Editing a nanobody against a Myxococcales Mov34/MPN/PAD-1 family protein

The target was a Mov34/MPN/PAD-1 family protein from Myxococcales: MEVAEAAVVVDQDDQPTYWHLPKGRTAASIPDSRDLWMVLWSGRERLAGVAHTHPAGVTQPSSTDLVTFEACEDGLGRRLRWWIVTPTEVMLCTHDETDPRGYRCHPDPTPHAWVEPLRRHSWPPKDPPCATHD

The starting nanobody, numbered sequentially along its chain, was: EVQLVESGGGTVQPGGSLRLSCEVSGTTDYIYSMGWDRQAPGKQRELVATILGRRIKEYADSVKGRFAISRDKDKNTVYLEMNNLKPEDTAVYYCDVTVLNFETYTKTKSWGQGTQVTVSS

Co-folded model of the target and the binder:
């Protein structure tokens, strides 16, 4: 498994509810899909947000991320929390009308239980961790 | 059906200015992007400027600092302010829109019929 972006849908109890790991994801991109949209729509009343990884360590959302945030929020009729997870950082992005890009991002110190599993989906070990049993 | 109506083209001298307008109608889908392409005789169509969502603006390197894209918050209208025009800006300019249908989760790009911009002395 090579390094690739991964995403997870998070509910209002901070629980992961759907792991978005489609074919065609790369270290720099993760495809949208109708399946992901249907998950967001069907769970929208308990939906908190979506987290995705930036394997290269970029803590800010891309232009594509920003238009995705905006489109999803318009389609759902509500604001979401958008996490960007790098190897070392977790950023929380939320809508801010006063920001020139429409979203303001800041470090999120909350110890989310889904962060390390999400990172493993993005940076899977190439070999079994035999050394860790020592 | 998405309809795009362009206006504002014409002939100007080098250094002149024009403002293009495009009104988008016939859809209730989410407007994913609005923008402008151009095609000069014998050349490939190229992207000039685009607005992604409501506010993310991107420009071709050849027009940065001279062209400004904007959209009307109350209407589905996109504008291109073209300043300091050069003969190489001569082209047919096409409005484009990409819409997202949430029921099918499909993006569809459409273009207008184009408006001529001619920069000559």
């Amino acid at each position: 498994m090579e390094v690739a972006e991964a995403a997870v849908v998070v509910d209002q109890d901070d629980q992961p509810t759907y792991w978005h790991l489609p074919k065609g994801r790369t270290a720099a991109s993760i495809p949208d899909s109708r399946d992901l949209w249907m998950v967001l729509w069907s769970g929208r009343e308990r939906l908190a947000g979506v987290a995705h990884t930036h394997p290269a360590g970029v803590t800010q959302p891309s232009s594509t991320d920003l238009v995705t945030f905006e489109a999803c929020e318009d389609g759902l009729g509500r604001r979401l929390r958008w996490w960007i997870v790098t190897p070392t950082e977790v950023m929380l992005c939320t809508h801010d009308e006063t920001d020139p890009r429409g979203y303001r991002c800041h470090p999120d110190p909350t110890p989310h239980a889904w962060v390390e599993p999400l990172r493993r989906h993005s940076w899977p070990p190439k070999d079994p961790p035999c050394a860790t049993h020592d | 059906e998405v309809q795009l109506v362009e206006s504002g083209g014409g002939t100007v001298q080098p250094g002149g200015s024009l403002r293009l307008s495009c009104e988008v109608s016939g859809t209730t889908d989410y407007i994913y992007s609005m923008g402008w392409d151009r095609q000069a005789p014998g050349k490939q169509r190229e992207l000039v400027a685009t607005i992604l969502g409501r506010r993310i603006k991107e420009y071709a390197d050849s027009v940065k600092g001279r062209f400004a894209i904007s959209r009307d918050k109350d209407k589905n209208t996109v504008y291109l302010e073209m300043n300091n025009l050069k003969p190489e800006d001569t082209a047919v300019y096409y409005c484009d829109v990409t819409v997202l249908n949430f029921e099918t989760y499909t993006k569809t790009k459409s273009w207008g019929q184009g408006t001529q911009v001619t920069v000559s002395s």

All structures and all effects on binding were computed rather than measured.

The first mutant changed the binder's leucine 100 to methionine and tyrosine 105 to tryptophan, both in CDR3, and predicted binding was reduced. Met100 lost leucine's faint contact with target Ala71. Trp105 still lay against target Ser33, Arg34 and Trp37, but gave up tyrosine's hydrogen bond to Asp32. Binder Tyr30 and Phe102 also lost hydrogen bonds, and neither edit could be blamed alone. The starting design was retained.

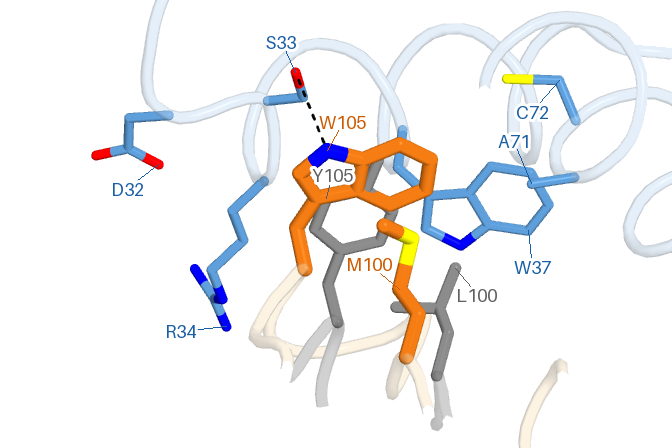
Tyrosine 105 to tryptophan and leucine 100 to methionine are shown with old side chains gray, new ones orange, and target residues including Asp32, Trp37 and Ala71 blue. These views use one predicted model apiece and draw its polar contacts as dashes; a bond that most other predictions lack is treated as absent in the text.

Changing tyrosine 32 to glutamine in CDR1 and isoleucine 56 to glutamate in CDR2 was predicted to impair binding severely. Tyr32 had rested on target Val67, and Ile56 on target Leu66 and Arg101. The mutant could not be placed reliably on the target and was dropped. Polar replacements plausibly suited the nonpolar valine and leucine poorly.

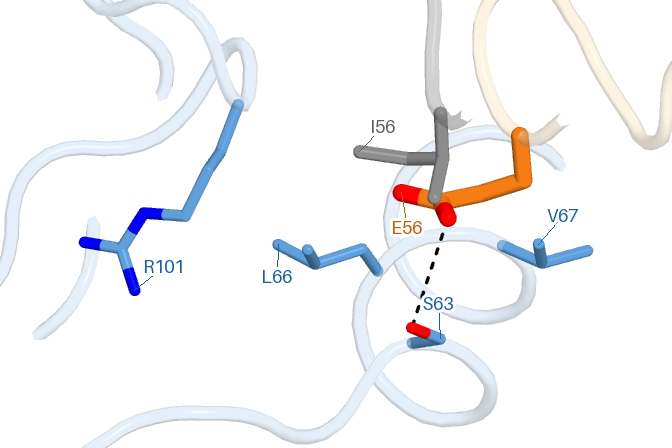
Isoleucine 56 to glutamate is shown with target Ser63, Leu66, Val67 and Arg101.

Tyrosine 30 to phenylalanine in CDR1, with phenylalanine 102 to serine in CDR3, was predicted to be very harmful. Tyr30 had hydrogen-bonded to target Glu70, while Phe102 had covered target Trp37, Ala71 and Gly75. One edit removed a hydroxyl and the other an entire ring, but no dependable model of the complex emerged to show which mattered. Neither was kept.

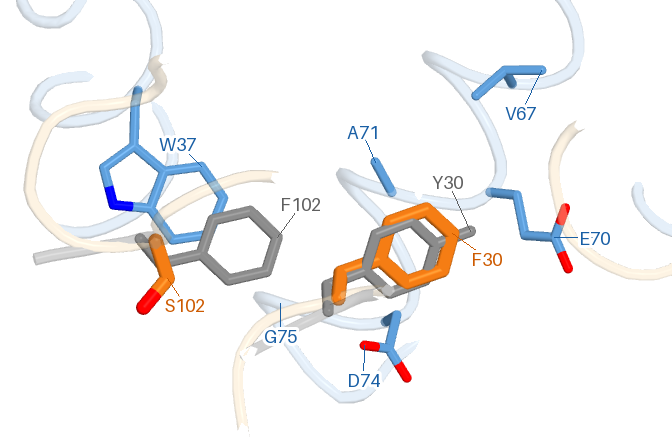
Tyrosine 30 to phenylalanine and phenylalanine 102 to serine appear with target Trp37, Glu70, Ala71 and Gly75.

With tyrosine 32 to serine and, in CDR2, leucine 52 to valine, predicted binding was greatly reduced. Tyr32 had contacted target Val67, and Leu52 had grazed target Ser63 and Val67. The mutant's position was uncertain, though shortening both side chains may have left that valine uncovered. The starting design remained the best design so far.

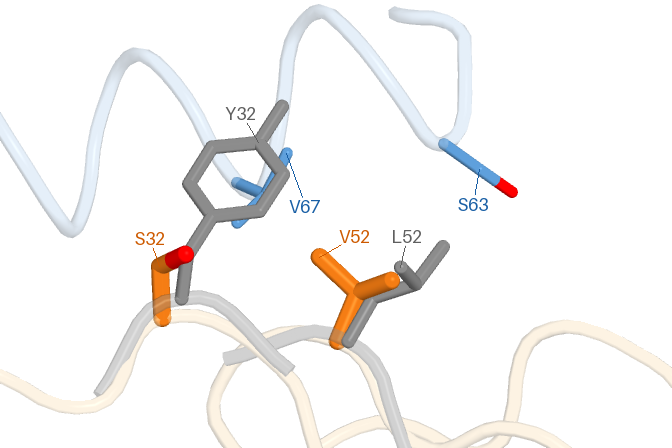
Leucine 52 to valine and tyrosine 32 to serine are laid onto the earlier design's pose, beside target Ser63 and Val67.

The next mutant combined tyrosine 32 to tryptophan with phenylalanine 102 to tyrosine, and was predicted to improve binding. The larger ring of Trp32 reached beyond target Val67 to Thr68 and Ala71. Tyr102 preserved the old ring's contacts and exchanged a backbone hydrogen bond to target Trp37 for bonds to the backbone of Ala71 and Gly75. Fuller coverage of this target helix probably outweighed the losses, which included the bond from binder Tyr105 to target Asp32. Both edits were carried forward.

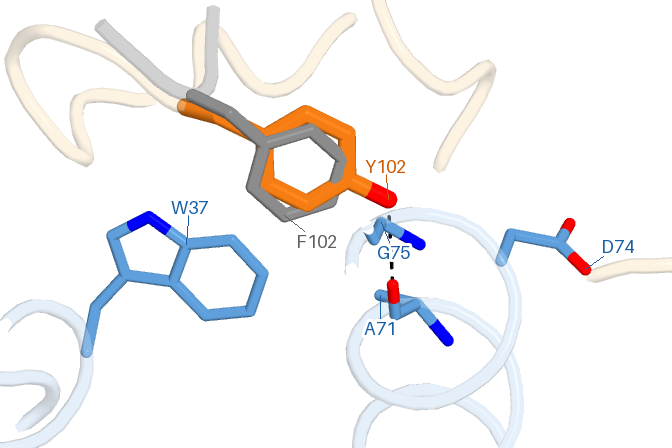
Phenylalanine 102 to tyrosine is shown with target Trp37, Ala71, Asp74 and Gly75.

Tyrosine 30 to asparagine together with tyrosine 102 to leucine was predicted to impair binding greatly. Asn30 only skimmed the target helix and made no bond to its Glu70. Leu102 held on to target Trp37 but lost Ala71 and Gly75, and binder Tyr105 slipped off Trp37. The smaller side chains apparently could not span the surface that two rings had covered, and both were discarded.

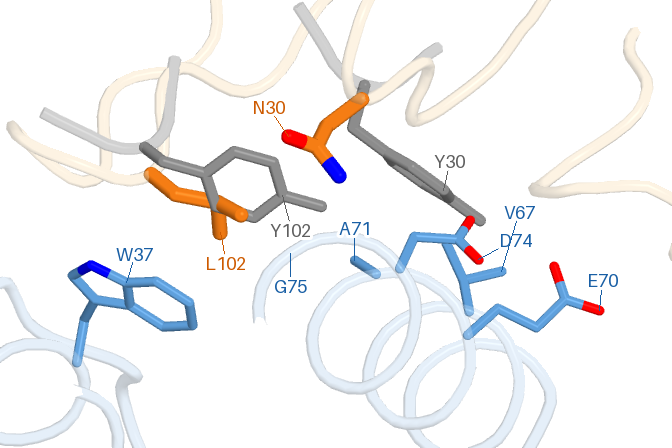
Tyrosine 102 to leucine and tyrosine 30 to asparagine appear with target Trp37, Glu70, Ala71 and Gly75.

Predicted binding was sharply reduced by leucine 52 to tryptophan and tyrosine 105 to leucine. Despite its bulk, Trp52 merely brushed target Val67. Leu105 retained target Ser33 and Trp37 but lost Asp32 and Arg34, suggesting that this patch needed a broader side chain. A new salt bridge from binder Lys73 to target Glu97 did not compensate, and the mutant was set aside.

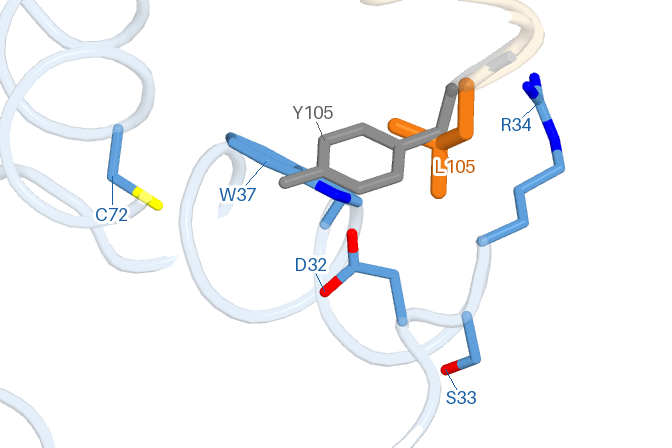
Tyrosine 105 to leucine is shown with target Asp32, Ser33, Arg34 and Trp37.

A mutant carrying tyrosine 30 to phenylalanine and tryptophan 32 to arginine was predicted to impair binding. Phe30 lost the hydrogen bond to target Glu70, yet stayed against Glu70, Ala71 and Asp74. Arg32 touched target Val67 but no longer Thr68 or Ala71. A flexible, charged chain was probably a poor substitute for the flat indole ring, although the edits were not separated. The best design so far stood.

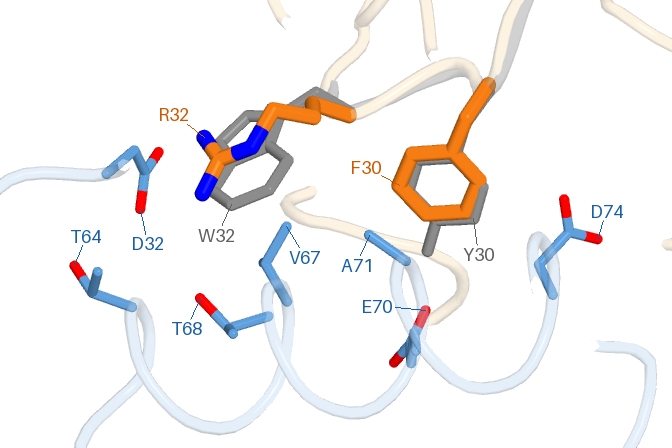
Tyrosine 30 to phenylalanine and tryptophan 32 to arginine appear with target Val67, Thr68, Glu70 and Ala71.

Arginine 55 to tryptophan in CDR2, paired with tyrosine 102 to valine, was predicted to be very harmful. Arg55 had engaged a target loop, forming a salt bridge with Glu97, bonding to the backbone of Glu97 and Asp99, and leaning on Arg101 and Gly102. Tryptophan lacked its charge, while valine lacked the ring and hydroxyl of Tyr102. No trustworthy bound arrangement was found, and neither edit was kept.

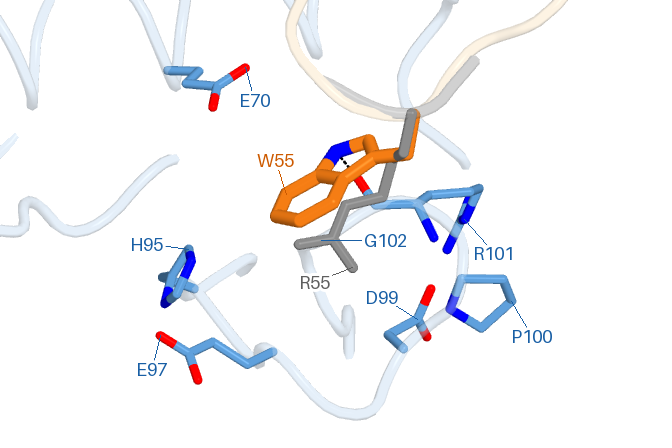
Arginine 55 to tryptophan is shown with target Glu97, Asp99, Arg101 and Gly102.

After the edits tyrosine 30 to arginine and, in CDR2, arginine 54 to asparagine, predicted binding was reduced. Arg30 formed salt bridges with target Glu70 and Asp74. Asn54 hydrogen-bonded to Glu70 but could not replace arginine's bridge to Asp74, and binder Arg55 lost its bond to the backbone of target Glu97. Moving the positive charge between binder loops seemed an unequal trade, and it was not adopted.

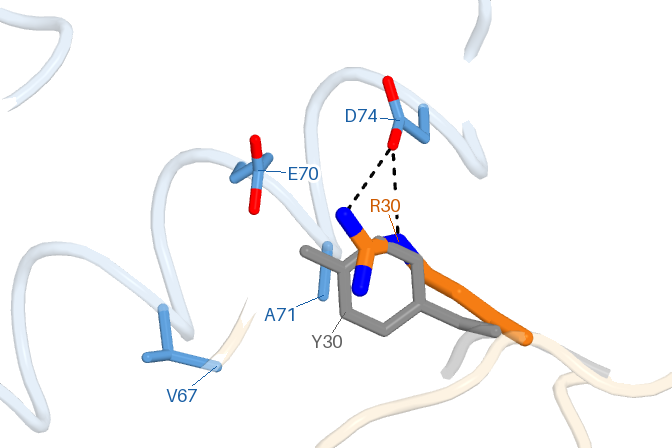
Tyrosine 30 to arginine is shown with target Val67, Glu70, Ala71 and Asp74.

Threonine 28 to isoleucine and tyrosine 30 to phenylalanine, both in CDR1, were together predicted to be helpful. Position 28 made no lasting target contact before or after, so the contacts did not explain any part it played. Phe30 surrendered the hydrogen bond to target Glu70 but added Val67 to its contacts with Glu70, Ala71 and Asp74, and binder Arg54 settled against Glu70. The ring thus appeared to matter more than its hydroxyl, and the earlier setbacks with Phe30 may have come from its partner edits. This mutant became the best design so far.

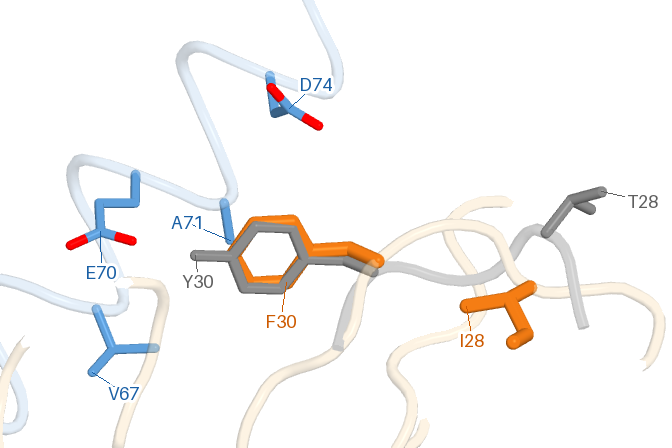
Tyrosine 30 to phenylalanine and threonine 28 to isoleucine appear with target Val67, Glu70, Ala71 and Asp74.

Glycine 53 to glutamate in CDR2, with glutamate 103 to aspartate in CDR3, was predicted to be harmful. Position 103 stayed in marginal contact with target Arg34. Glu53 met target Val67 and Glu70 more fully than glycine had, but brought its negative charge close to that of Glu70. Repulsion was a likely cost, and neighboring binder Arg54 lost its backbone hydrogen bond to the same glutamate. Both edits were dropped.

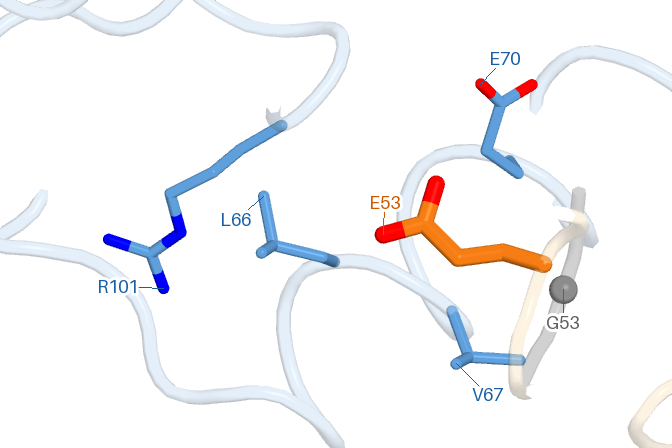
Glycine 53 to glutamate is shown with target Leu66, Val67, Glu70 and Arg101.

With arginine 55 to histidine and tyrosine 105 to tryptophan, predicted binding was improved. His55 gave up arginine's links to target Glu97 and Asp99, remained against Arg101 and Gly102, and gained a hydrogen bond to Glu70. Trp105 extended tyrosine's coverage of target Ser33, Arg34 and Trp37 to Asp32 and Cys72, although binder Trp32 lost touch with target Ala71. Trp105 had not reached that far in the first mutant, so its value may have depended on the surrounding residues. Both edits were carried forward, with the credit undivided.

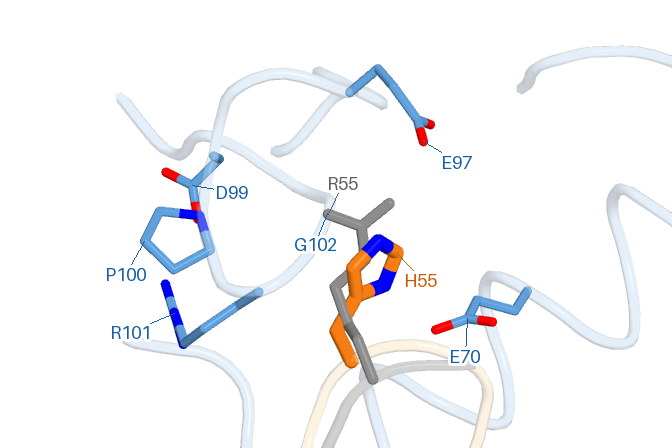
Arginine 55 to histidine is shown with target Glu70, Glu97, Arg101 and Gly102.

Leucine 100 to isoleucine plus tyrosine 102 to histidine was predicted to impair binding severely. Ile100, like leucine, scarcely reached target Ala71. His102 still bonded to the backbone of Ala71, but no longer sat snugly on that residue or bonded to target Gly75. Farther away, binder Phe30 lost target Val67, and binder Arg54 lost its salt bridges to Glu70 and Asp74. Modest changes in CDR3 may therefore have shifted the other loops. The mutant was rejected.

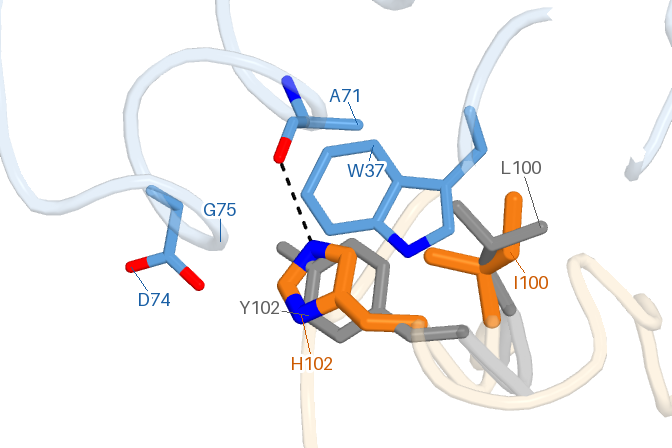
Tyrosine 102 to histidine and leucine 100 to isoleucine appear with target Trp37, Ala71, Asp74 and Gly75.

Reverting tryptophan 32 to tyrosine and histidine 55 to arginine reduced predicted binding. Tyr32 kept target Val67 but lost Thr68. Arg55 recovered its links to target Glu97 and Asp99 at the expense of the bond to Glu70, which also lost its salt bridge with binder Arg54. This suggested that contacts with the target helix were worth more than those regained on the loop. Trp32 and His55 stayed in the binder.

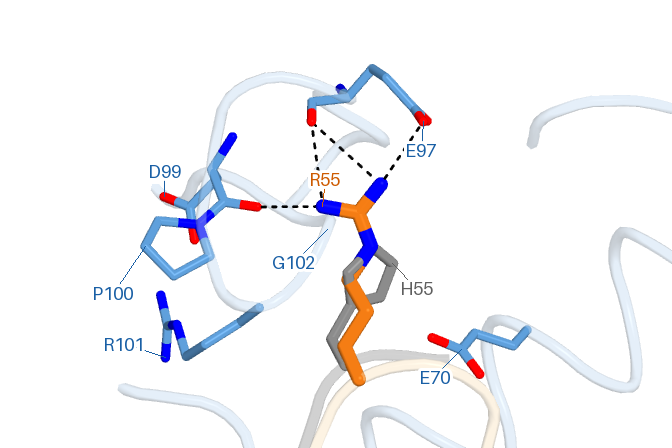
Histidine 55 to arginine is shown with target Glu70, Glu97, Asp99 and Arg101.

The pairing of tryptophan 32 to leucine with leucine 52 to glutamine was predicted to be harmful. Leu32 lost target Thr68 and made only glancing contact with Val67, while Gln52 remained as peripheral as leucine had been. Binder Phe30 also came away from Val67. Poorer burial of that target valine was a plausible cause, and the best design so far was unchanged.

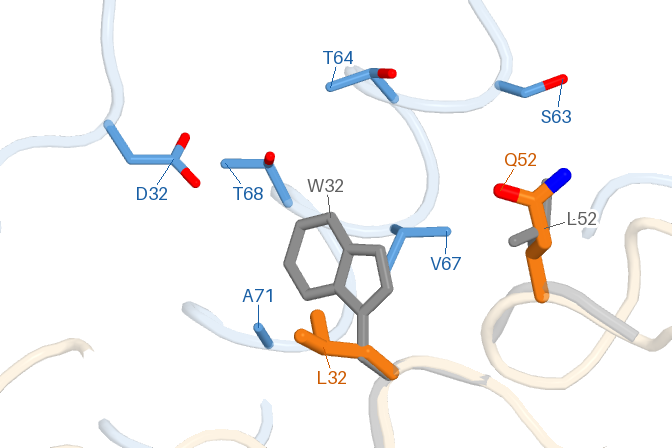
Tryptophan 32 to leucine and leucine 52 to glutamine appear with target Ser63, Val67, Thr68 and Ala71.

Phenylalanine 30 to leucine, combined with glycine 53 to tyrosine, left predicted binding greatly reduced. Leu30 retained only target Ala71, losing Val67, Glu70 and Asp74. Tyr53 contacted those residues instead, with a hydrogen bond to Asp74, but binder Arg54 and His55 both lost hydrogen bonds to target Glu70. As with glutamate, a side chain at position 53 may have crowded its neighbors, although the missing ring at position 30 could also account for the result. Neither edit was kept.

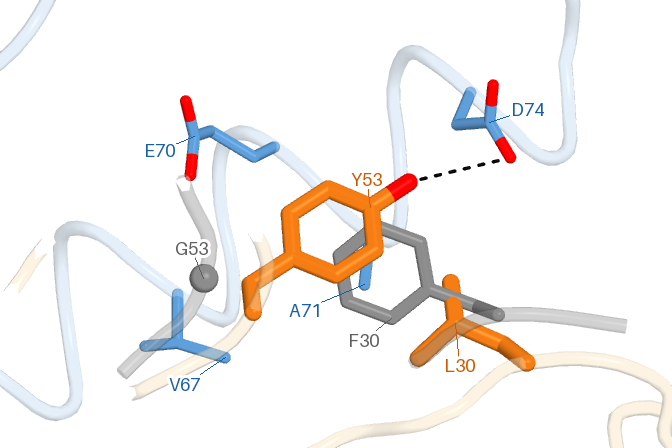
Phenylalanine 30 to leucine and glycine 53 to tyrosine appear with target Val67, Glu70, Ala71 and Asp74.

The best design overall differed from the start by Ile28, Phe30, Trp32, His55, Tyr102 and Trp105. Its predicted binding was greatly improved, and its interface was modelled with confidence.

Its sequence was: EVQLVESGGGTVQPGGSLRLSCEVSGTIDFIWSMGWDRQAPGKQRELVATILGRHIKEYADSVKGRFAISRDKDKNTVYLEMNNLKPEDTAVYYCDVTVLNYETWTKTKSWGQGTQVTVSS

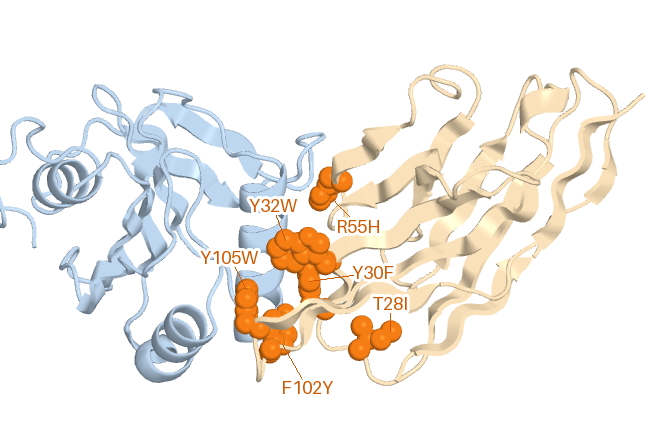
The whole final complex is shown with the target pale blue, the binder pale orange, and side chains that differ from the start as orange spheres.

Taken together, the predictions favored broad aromatic side chains over the target helix from Val67 to Gly75 and the adjoining patch around Trp37. Binder Phe30 covered target Val67, Glu70, Ala71 and Asp74, and binder Trp32 covered Val67 and Thr68. In CDR3, Tyr102 combined a ring against target Trp37 with hydrogen bonds to the helix backbone, while Trp105 spread from target Asp32 to Trp37 and Cys72. Nearby, binder Glu103 made a backbone hydrogen bond with target Arg34, and binder Lys107 paired with target Asp32.

In CDR2, the predictions favored a positive Arg54 facing target Glu70 and Asp74, a hydrogen-bonding His55 beside Glu70, and a nonpolar Ile56 against target Leu66 and Arg101. They disfavored mutants with nonaromatic residues at binder positions 30, 32, 102 or 105, histidine at 102, or an acidic or bulky replacement for Gly53. Because the edits came in pairs, these preferences were inferences, but they pointed to a binder that kept the helix covered with rings and target Glu70 supplied with polar partners.